The target is a phosphotransferase system EIIB component type 2/3 domain-containing protein from Bacillota.

Target sequence: MKKVLIAGGLCGTTMLTAADKIKERCLTRNQEIHVKIQNLWETSYVTPGYDLIIEMFPFFEEEKCPVISGKPFISHIGEKALIEQIVNHLEE

Starting binder sequence: SREEREFFEELERRAEEWYREYERELTPEEREVLREIIRFFREKARSEDAPERLVEQLIAYLKEMIDIFPSPGFKEILRRLLRRLERLLRRLNQ

The predicted pose of the binder on its target:
């Protein structure tokens, strides 16, 4: 089971919606994933142990796992393409 | 500290004033981002702590939002907030 972190903190409803959209799309592809949300305004670093991080609020650590920008979830420009990128990354 | 609390209280007041001034010219997405920023200031005023790292992250975030959102009023509000946050960051670095 792949583990995805949504790293944000100023986009509360947007983070929840992004998590739901990712889970929904993965479900339609029969892919079971675990999505967690971390509020970076309470901490200033991301928790390790994830297969993919969606950056919705800047963090400055270099991470071992891939990081994809979540700005399309905030702007609603390119959101569908981002979701497909995420799901394709999580598959094989 | 009391100074950090007062700083974020002032930021909240200013952001609310500017938000009200420009609100009708903003997109729904810009309004949402500004409401979250105002909420952040309100919550930090209550916590009395603003870690230097978090202030750096917020500055970077605001710069990114200025780049991707189109409204001149939105950009102006964020630029005003940036100037104040950059001043705070310099004090925290001393």
């Amino acid at each position: 089971m792949k583990k995805v972190l949504i790293a944000g903190g100023l986009c509360g409803t947007t983070m929840l919606t992004a998590a739901d959209k990712i889970k929904e799309r993965c479900l339609t592809r029969n892919q079971e994933i675990h999505v967690k949300i971390q509020n970076l305004w309470e901490t200033s670093y991301v928790t390790p142990g994830y297969d993919l991080i969606i950056e919705m609020f800047p963090f400055f650590e270099e991470e071992k796992c891939p990081v994809i920008s979540g700005k399309p979830f905030i702007s609603h420009i390119g959101e569908k393409a981002l979701i497909e990128q995420i799901v394709n990354h999580l598959e094989e | 500290s009391r100074e950090e609390r007062e700083f974020f209280e002032e930021l909240e007041r200013r952001a609310e004033e500017w938000y009200r001034e420009y609100e009708r010219e903003l997109t729904p997405e810009e309004r949402e981002v500004l409401r979250e920023i105002i909420r952040f200031f309100r919550e930090k005023a209550r916590s009395e702590d603003a870690p230097e790292r978090l202030v750096e992250q917020l500055i970077a975030y605001l710069k990114e939002m200025i780049d991707i959102f189109p409204s001149p009023g939105f950009k102006e509000i964020l630029r005003r907030l940036l100037r104040r946050l950059e001043r705070l960051l310099r004090r925290l670095n001393q």

All structures and binding effects here are model predictions, and experiments might show something different.

## Trial 1: E64R

Problem: The starting design is the first incumbent. What happens when E64R reverses a charge in its helix 3?

Solution: Predicted binding is much weaker, so the incumbent stays. Binder E64 only grazes target P58 and K71, yet with arginine the binder has no reliable placement. A positive charge beside the target's lysine may be repelled.

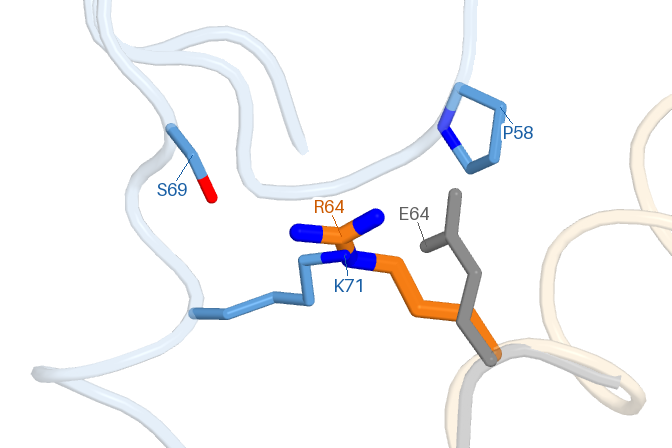
E64R overlaid on the earlier pose near target P58, S69 and K71, with the old side chain gray, the new one orange and target residues blue. Throughout, dashed lines are the polar contacts of just the one model drawn; the discussion ignores those that don't recur across predictions.

## Trial 2: L54V/E56P/E64M

Problem: How does the binder fare with L54V/E56P/E64M, all in helix 3?

Solution: Predicted binding is weaker, and the set is dropped. Binder L54 lies against target W41 and F57, whereas the shorter valine just brushes W41. Proline at 56 loses target F60, while M64 gains packing on target F57 and K71. The binder shifts, and its Q57 loses a hydrogen bond to the backbone of target P58. Proline may distort the helix, but no mutation is tested alone.

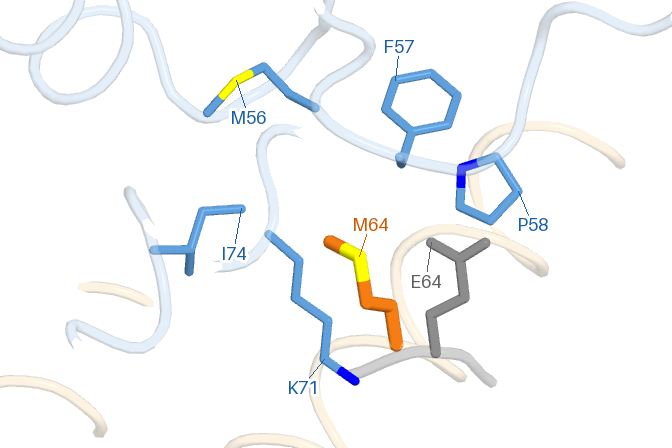
E64M with target M56, F57, P58, K71 and I74.

## Trial 3: K44F

Problem: What does an aromatic ring in helix 2, from K44F, do?

Solution: It makes predicted binding much weaker and is rejected. Binder K44 touches target W41 only lightly. Phenylalanine might seem a natural partner for tryptophan, but the variant has no dependable pose. The spot may need a flexible, polar side chain.

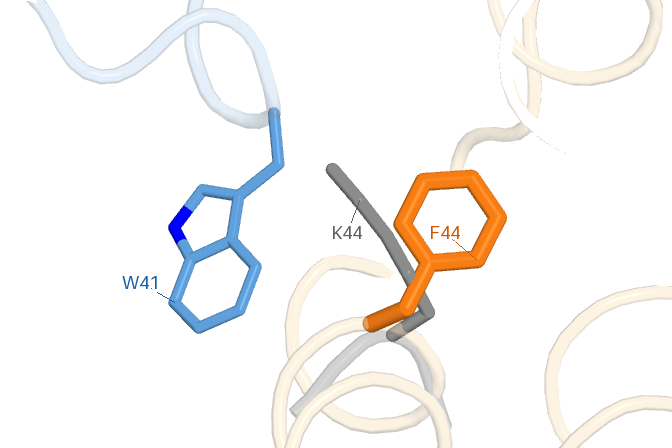
K44F overlaid on the earlier pose beside target W41.

## Trial 4: E56F

Problem: How does E56F, trading an acid for a ring in helix 3, compare with the incumbent?

Solution: The variant has weaker predicted binding and is set aside. Glutamate and phenylalanine both rest against target F60, so the ring finds no new partner. The contacts do not explain the loss.

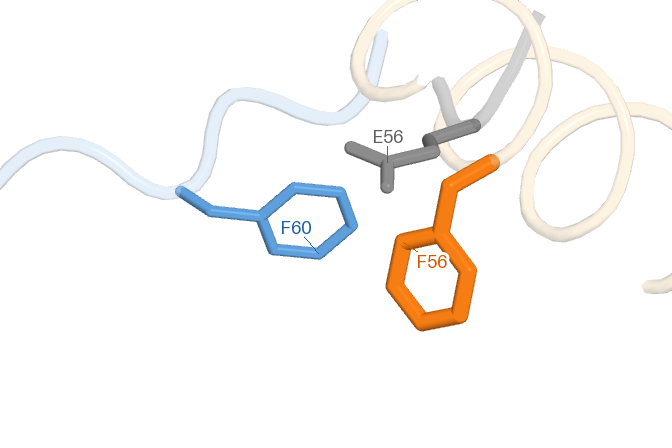
E56F beside target F60.

## Trial 5: I68L

Problem: Does it matter when I68L swaps one isomer for another late in helix 3?

Solution: Yes: predicted binding is stronger, and this variant becomes the incumbent. Isoleucine packs against target K71, while leucine keeps that contact and also reaches target S75. Leucine branches farther from the backbone and generally suits helices better, which may help it fit here.

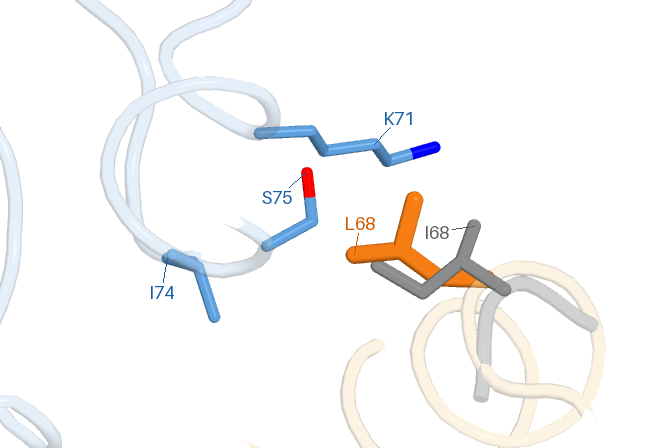
I68L with target K71, I74 and S75.

## Trial 6: Y61A

Problem: What follows when Y61A trims a helix 3 side chain to a methyl group?

Solution: Weaker predicted binding follows, so tyrosine stays. Binder Y61 spans target L10, F57 and P58, but alanine meets only F57. The pose moves: binder E29 leaves target H76 for C11 and T14, and binder R53 loses its salt bridge to target E61. The ring probably seats the binder by covering this nonpolar patch.

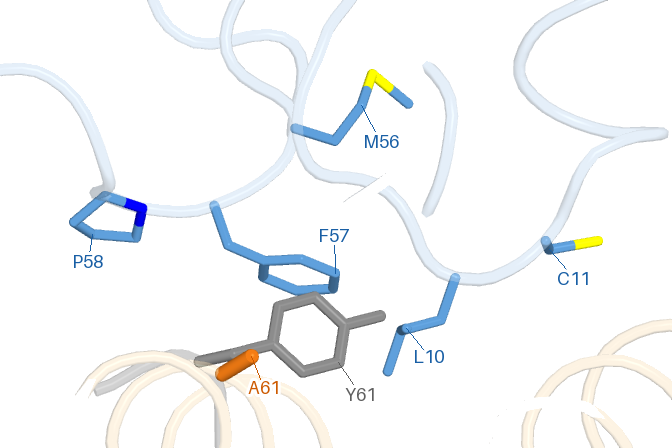
Y61A with target L10, C11, M56, F57 and P58.

## Trial 7: L54F

Problem: What comes of enlarging a hydrophobic residue in helix 3 with L54F?

Solution: Predicted binding is about the same, and the incumbent keeps its leucine. Phenylalanine holds on to target W41 but gives up target F57. Its broader face may make up for the lost contact, without offering any net advantage.

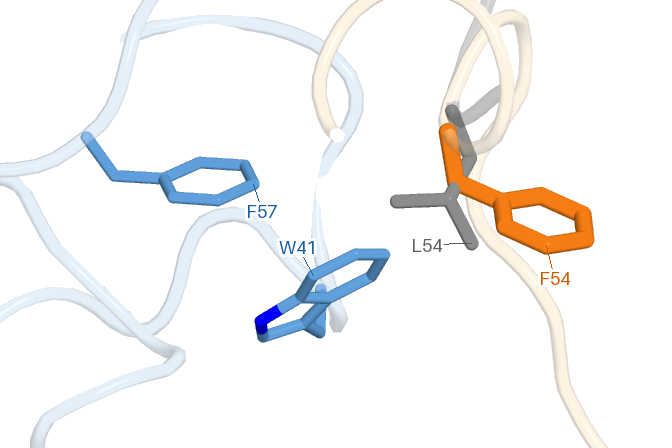
L54F with target W41 and F57.

## Trial 8: Q57Y

Problem: How does Q57Y, an amide-to-aromatic mutation in helix 3, turn out?

Solution: Predicted binding becomes much weaker, and glutamine is retained. Binder Q57 nestles against target S44, F57 and F60 and hydrogen-bonds to the backbone of target P58. Tyrosine keeps the aromatic neighbours but loses S44 and the hydrogen bond. A new salt bridge from binder E64 to target K71 does not compensate, which suggests that the amide's precise fit matters.

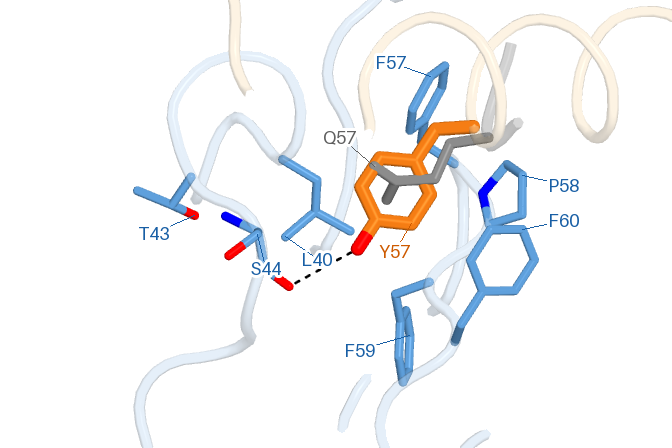
Q57Y with target L40, T43, S44, F57, P58, F59 and F60.

## Trial 9: L58A/Y61L/F69L

Problem: What is the effect of L58A/Y61L/F69L, which shrinks side chains in helix 3 and the following loop?

Solution: With much weaker predicted binding, the set is discarded. In the incumbent, L58 skims target F57, Y61 covers target L10, F57 and P58, and F69 leans on target I74 and S75. The variant cannot be placed with confidence. Too much nonpolar bulk may be gone, though each mutation's share is unknown.

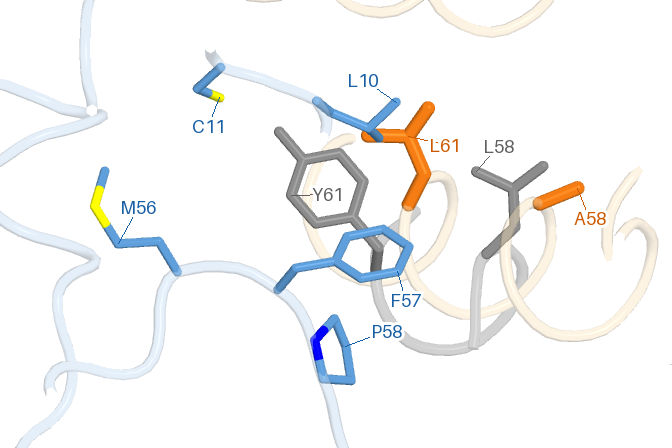
Y61L and L58A overlaid on the earlier pose near target L10, C11, M56, F57 and P58.

## Trial 10: E56K

Problem: What does reversing a helix 3 charge with E56K do?

Solution: It leaves predicted binding essentially unchanged and is not carried forward. Lysine lies against target F60 just as glutamate does. Given the loss with phenylalanine, this position seems to prefer a flexible, polar side chain, whichever charge it carries.

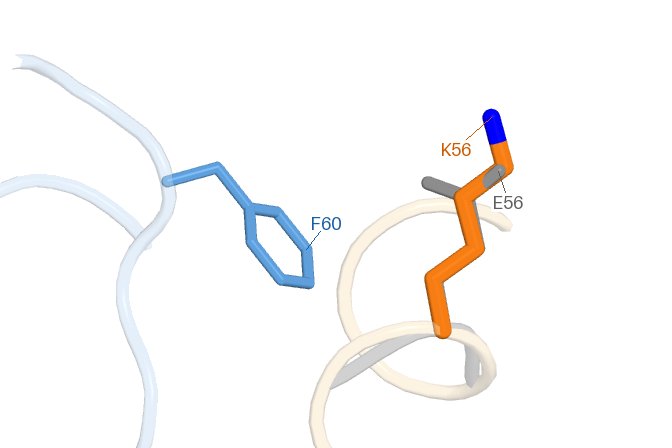
E56K beside target F60.

## Trial 11: F40Y/R53S/F69N

Problem: How does F40Y/R53S/F69N, spread over helix 2, helix 3 and the following loop, affect the design?

Solution: Predicted binding is far weaker, and the incumbent stands. The mutations add a hydroxyl to the ring facing target L10 and W41, remove the arginine paired with target E61, and put a small amide where phenylalanine meets target I74 and S75. No trustworthy pose emerges, and any of these changes could be responsible.

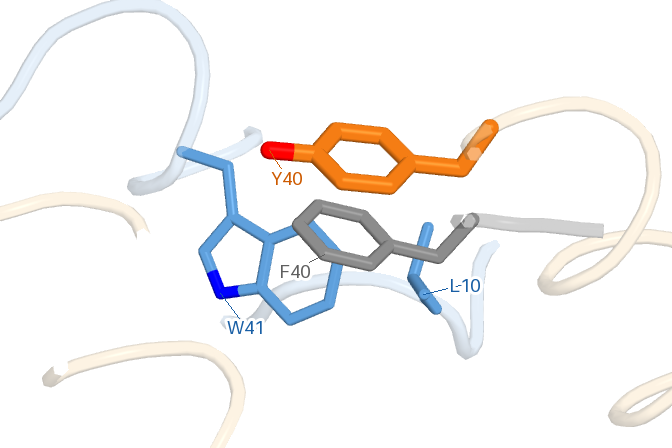
F40Y with target L10 and W41.

## Trial 12: V33Y

Problem: What happens when V33Y puts a larger side chain in helix 2?

Solution: Much weaker predicted binding results, so valine remains. Binder V33 barely reaches target I74, while tyrosine packs against target C11 and I74 and hydrogen-bonds to target T14. Binder E29 and E32 also gain hydrogen bonds, but binder F69 loses target S75. The ring may crowd its neighbours, although the contacts hardly account for so large a loss.

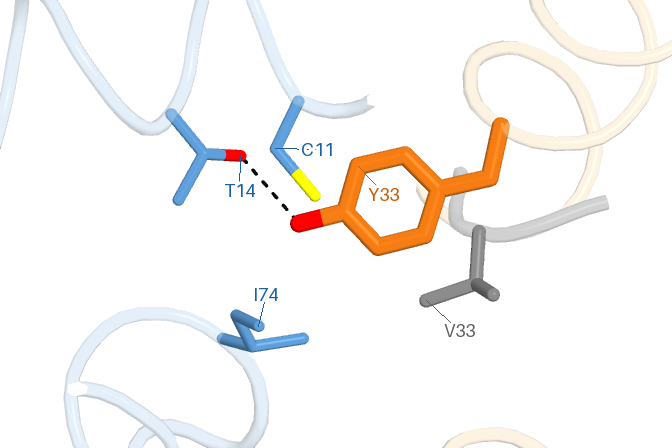
V33Y with target C11, T14 and I74.

## Trial 13: E43L/Y61L/F69Y

Problem: Where does E43L/Y61L/F69Y, altering helix 2, helix 3 and the following loop, leave the binder?

Solution: Its predicted binding is much weaker, and none of the mutations is kept. Leucine at 43 loses a faint contact with target W41, leucine at 61 trades target P58 for W41, and tyrosine at 69 keeps target I74 but not S75. The binder moves, breaking the salt bridge from its R53 to target E61. That echoes Y61A, though position 61 cannot be singled out here.

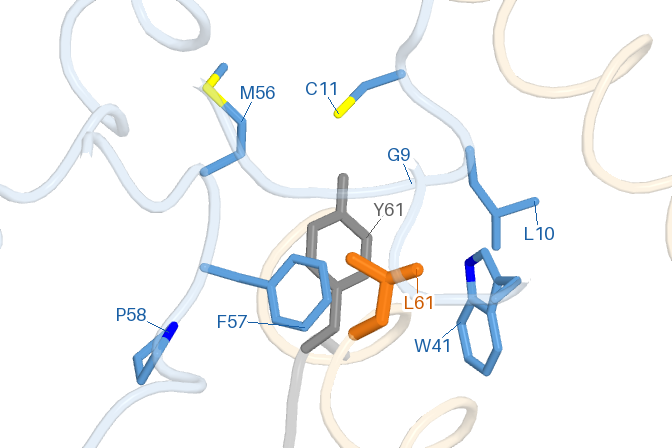
Y61L with target G9, L10, C11, W41, M56, F57 and P58.

## Trial 14: I37F

Problem: How does the design respond to I37F in helix 2?

Solution: Predicted binding turns much weaker, and isoleucine stays. Phenylalanine converts a glancing contact with target L10 into real packing, but binder F69 comes away from target S75. As with V33Y, added bulk on helix 2 may disturb the fit elsewhere.

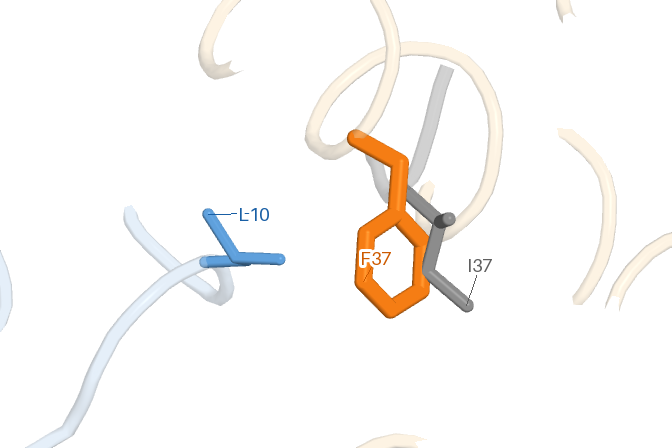
I37F beside target L10.

## Trial 15: E29P

Problem: What does E29P, a proline near the start of helix 2, do?

Solution: It gives stronger predicted binding and joins I68L in the incumbent. Glutamate and proline both sit against target H76, so the contacts offer little explanation. Proline is often comfortable in a helix's first turn, and it may stiffen this end of the binder.

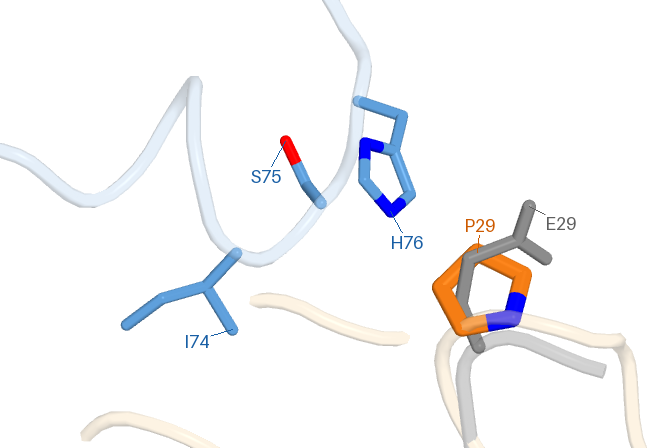
E29P with target I74, S75 and H76.

## Trial 16: R20E

Problem: What is the result of reversing a charge in helix 1 with R20E?

Solution: Predicted binding holds roughly steady, and the mutation is not adopted. Neither arginine nor glutamate makes lasting contact with the target, which probably explains why the charge matters so little.

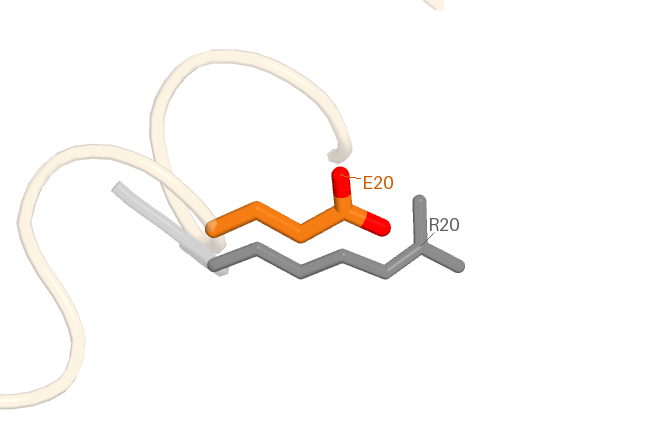
R20E, with no target residue close enough to be drawn.

## Trial 17: E36Q/E43Q/L58M

Problem: How does E36Q/E43Q/L58M, neutralizing two acids in helix 2 and placing methionine in helix 3, fare?

Solution: Predicted binding is stronger, and all three mutations enter the incumbent. Methionine packs against target F57, which leucine only grazed. Position 36 gives up target L10, and both glutamines brush target W41. Binder R39 takes up L10 as binder F40 and Y61 leave it, and binder K44 gains a hydrogen bond to the backbone of W41. Closer packing or reduced negative charge could help, but the credit cannot be divided.

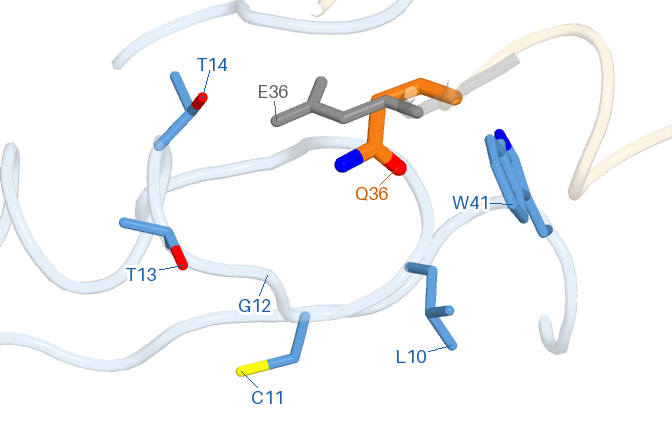
E36Q with target L10, C11, G12, T13, T14 and W41.

## Trial 18: A60T

Problem: What changes when A60T adds a small polar branch in helix 3?

Solution: Predicted binding stays much the same, so alanine remains. Both residues rest on target P58, though in the variant binder R39 loses target L10. There appears to be room for threonine, but its hydroxyl finds no partner on the target.

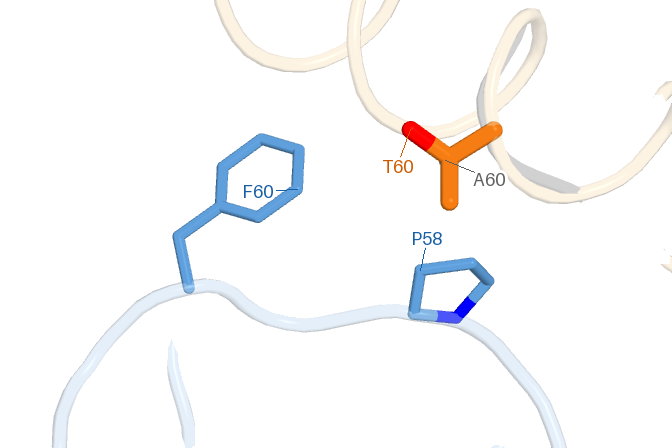
A60T with target P58 and F60.

## Trial 19: Q57L/L68M/F69K

Problem: How does Q57L/L68M/F69K, in helix 3 and the following loop, compare with the incumbent?

Solution: Its predicted binding is far weaker, and the set is rejected. Leucine cannot make the hydrogen bonds that binder Q57 now forms with the backbones of target S44 and P58. Methionine replaces the leucine against target K71 and S75, and lysine brings charge where a ring meets target I74 and S75. The binder's placement becomes uncertain. Losing the amide fits the Q57Y result, but the other mutations may contribute.

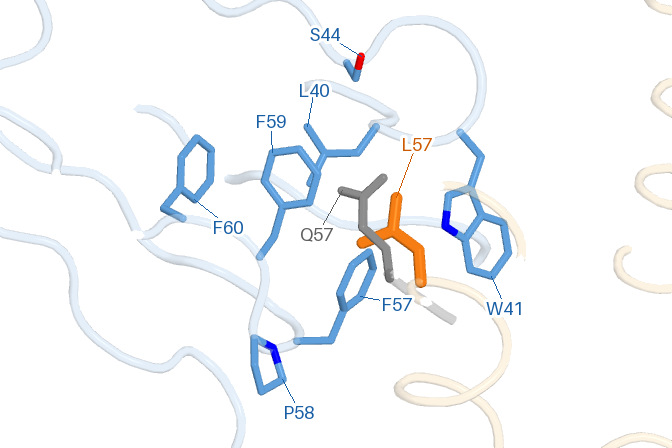
Q57L with target L40, W41, S44, F57, P58, F59 and F60.

## The final design

The best design overall carries E29P/E36Q/E43Q/L58M/I68L. Its predicted binding is much stronger than the starting design's, and its interface is modelled with confidence.

Final binder sequence: SREEREFFEELERRAEEWYREYERELTPPEREVLRQIIRFFRQKARSEDAPERLVEQMIAYLKEMIDLFPSPGFKEILRRLLRRLERLLRRLNQ

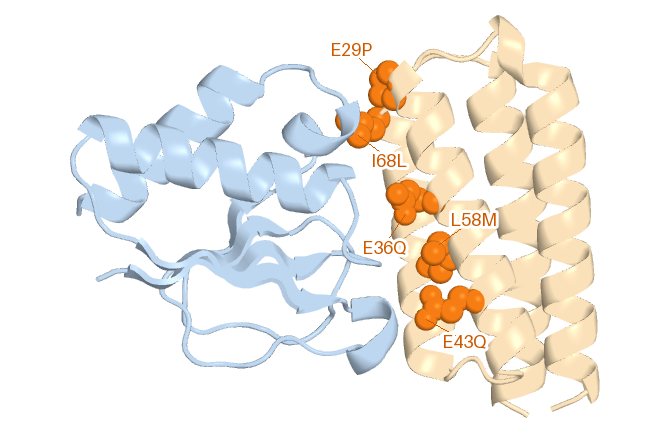
The final complex, with the target pale blue, the binder pale orange and side chains that differ from the start as orange spheres.

## What the target wants

The predictions favor a binder whose helix 3 covers target W41, F57, P58 and F60. That calls for leucine or phenylalanine at binder position 54, a large ring such as Y61, and glutamine at 57 to hydrogen-bond with the target backbone. Small side chains serve at 60 and flexible, charged ones at 56. Methionine at 58 is favored in combination with glutamines at 36 and 43.

Around this centre, binder F40 and K44 engage target W41, and binder R53 pairs with target E61. Binder M65, L68 and F69 supply nonpolar packing along target K71, I74 and S75, with leucine preferred to isoleucine at 68. Proline at binder 29 is favored beside target S75 and H76.

The predictions argue against arginine at binder 64, alanine at 61, and the aromatic substitutions tried at 33, 37, 44, 56 and 57. A bigger side chain can gain local contacts and still weaken predicted binding, so what it displaces deserves as much attention as what it touches.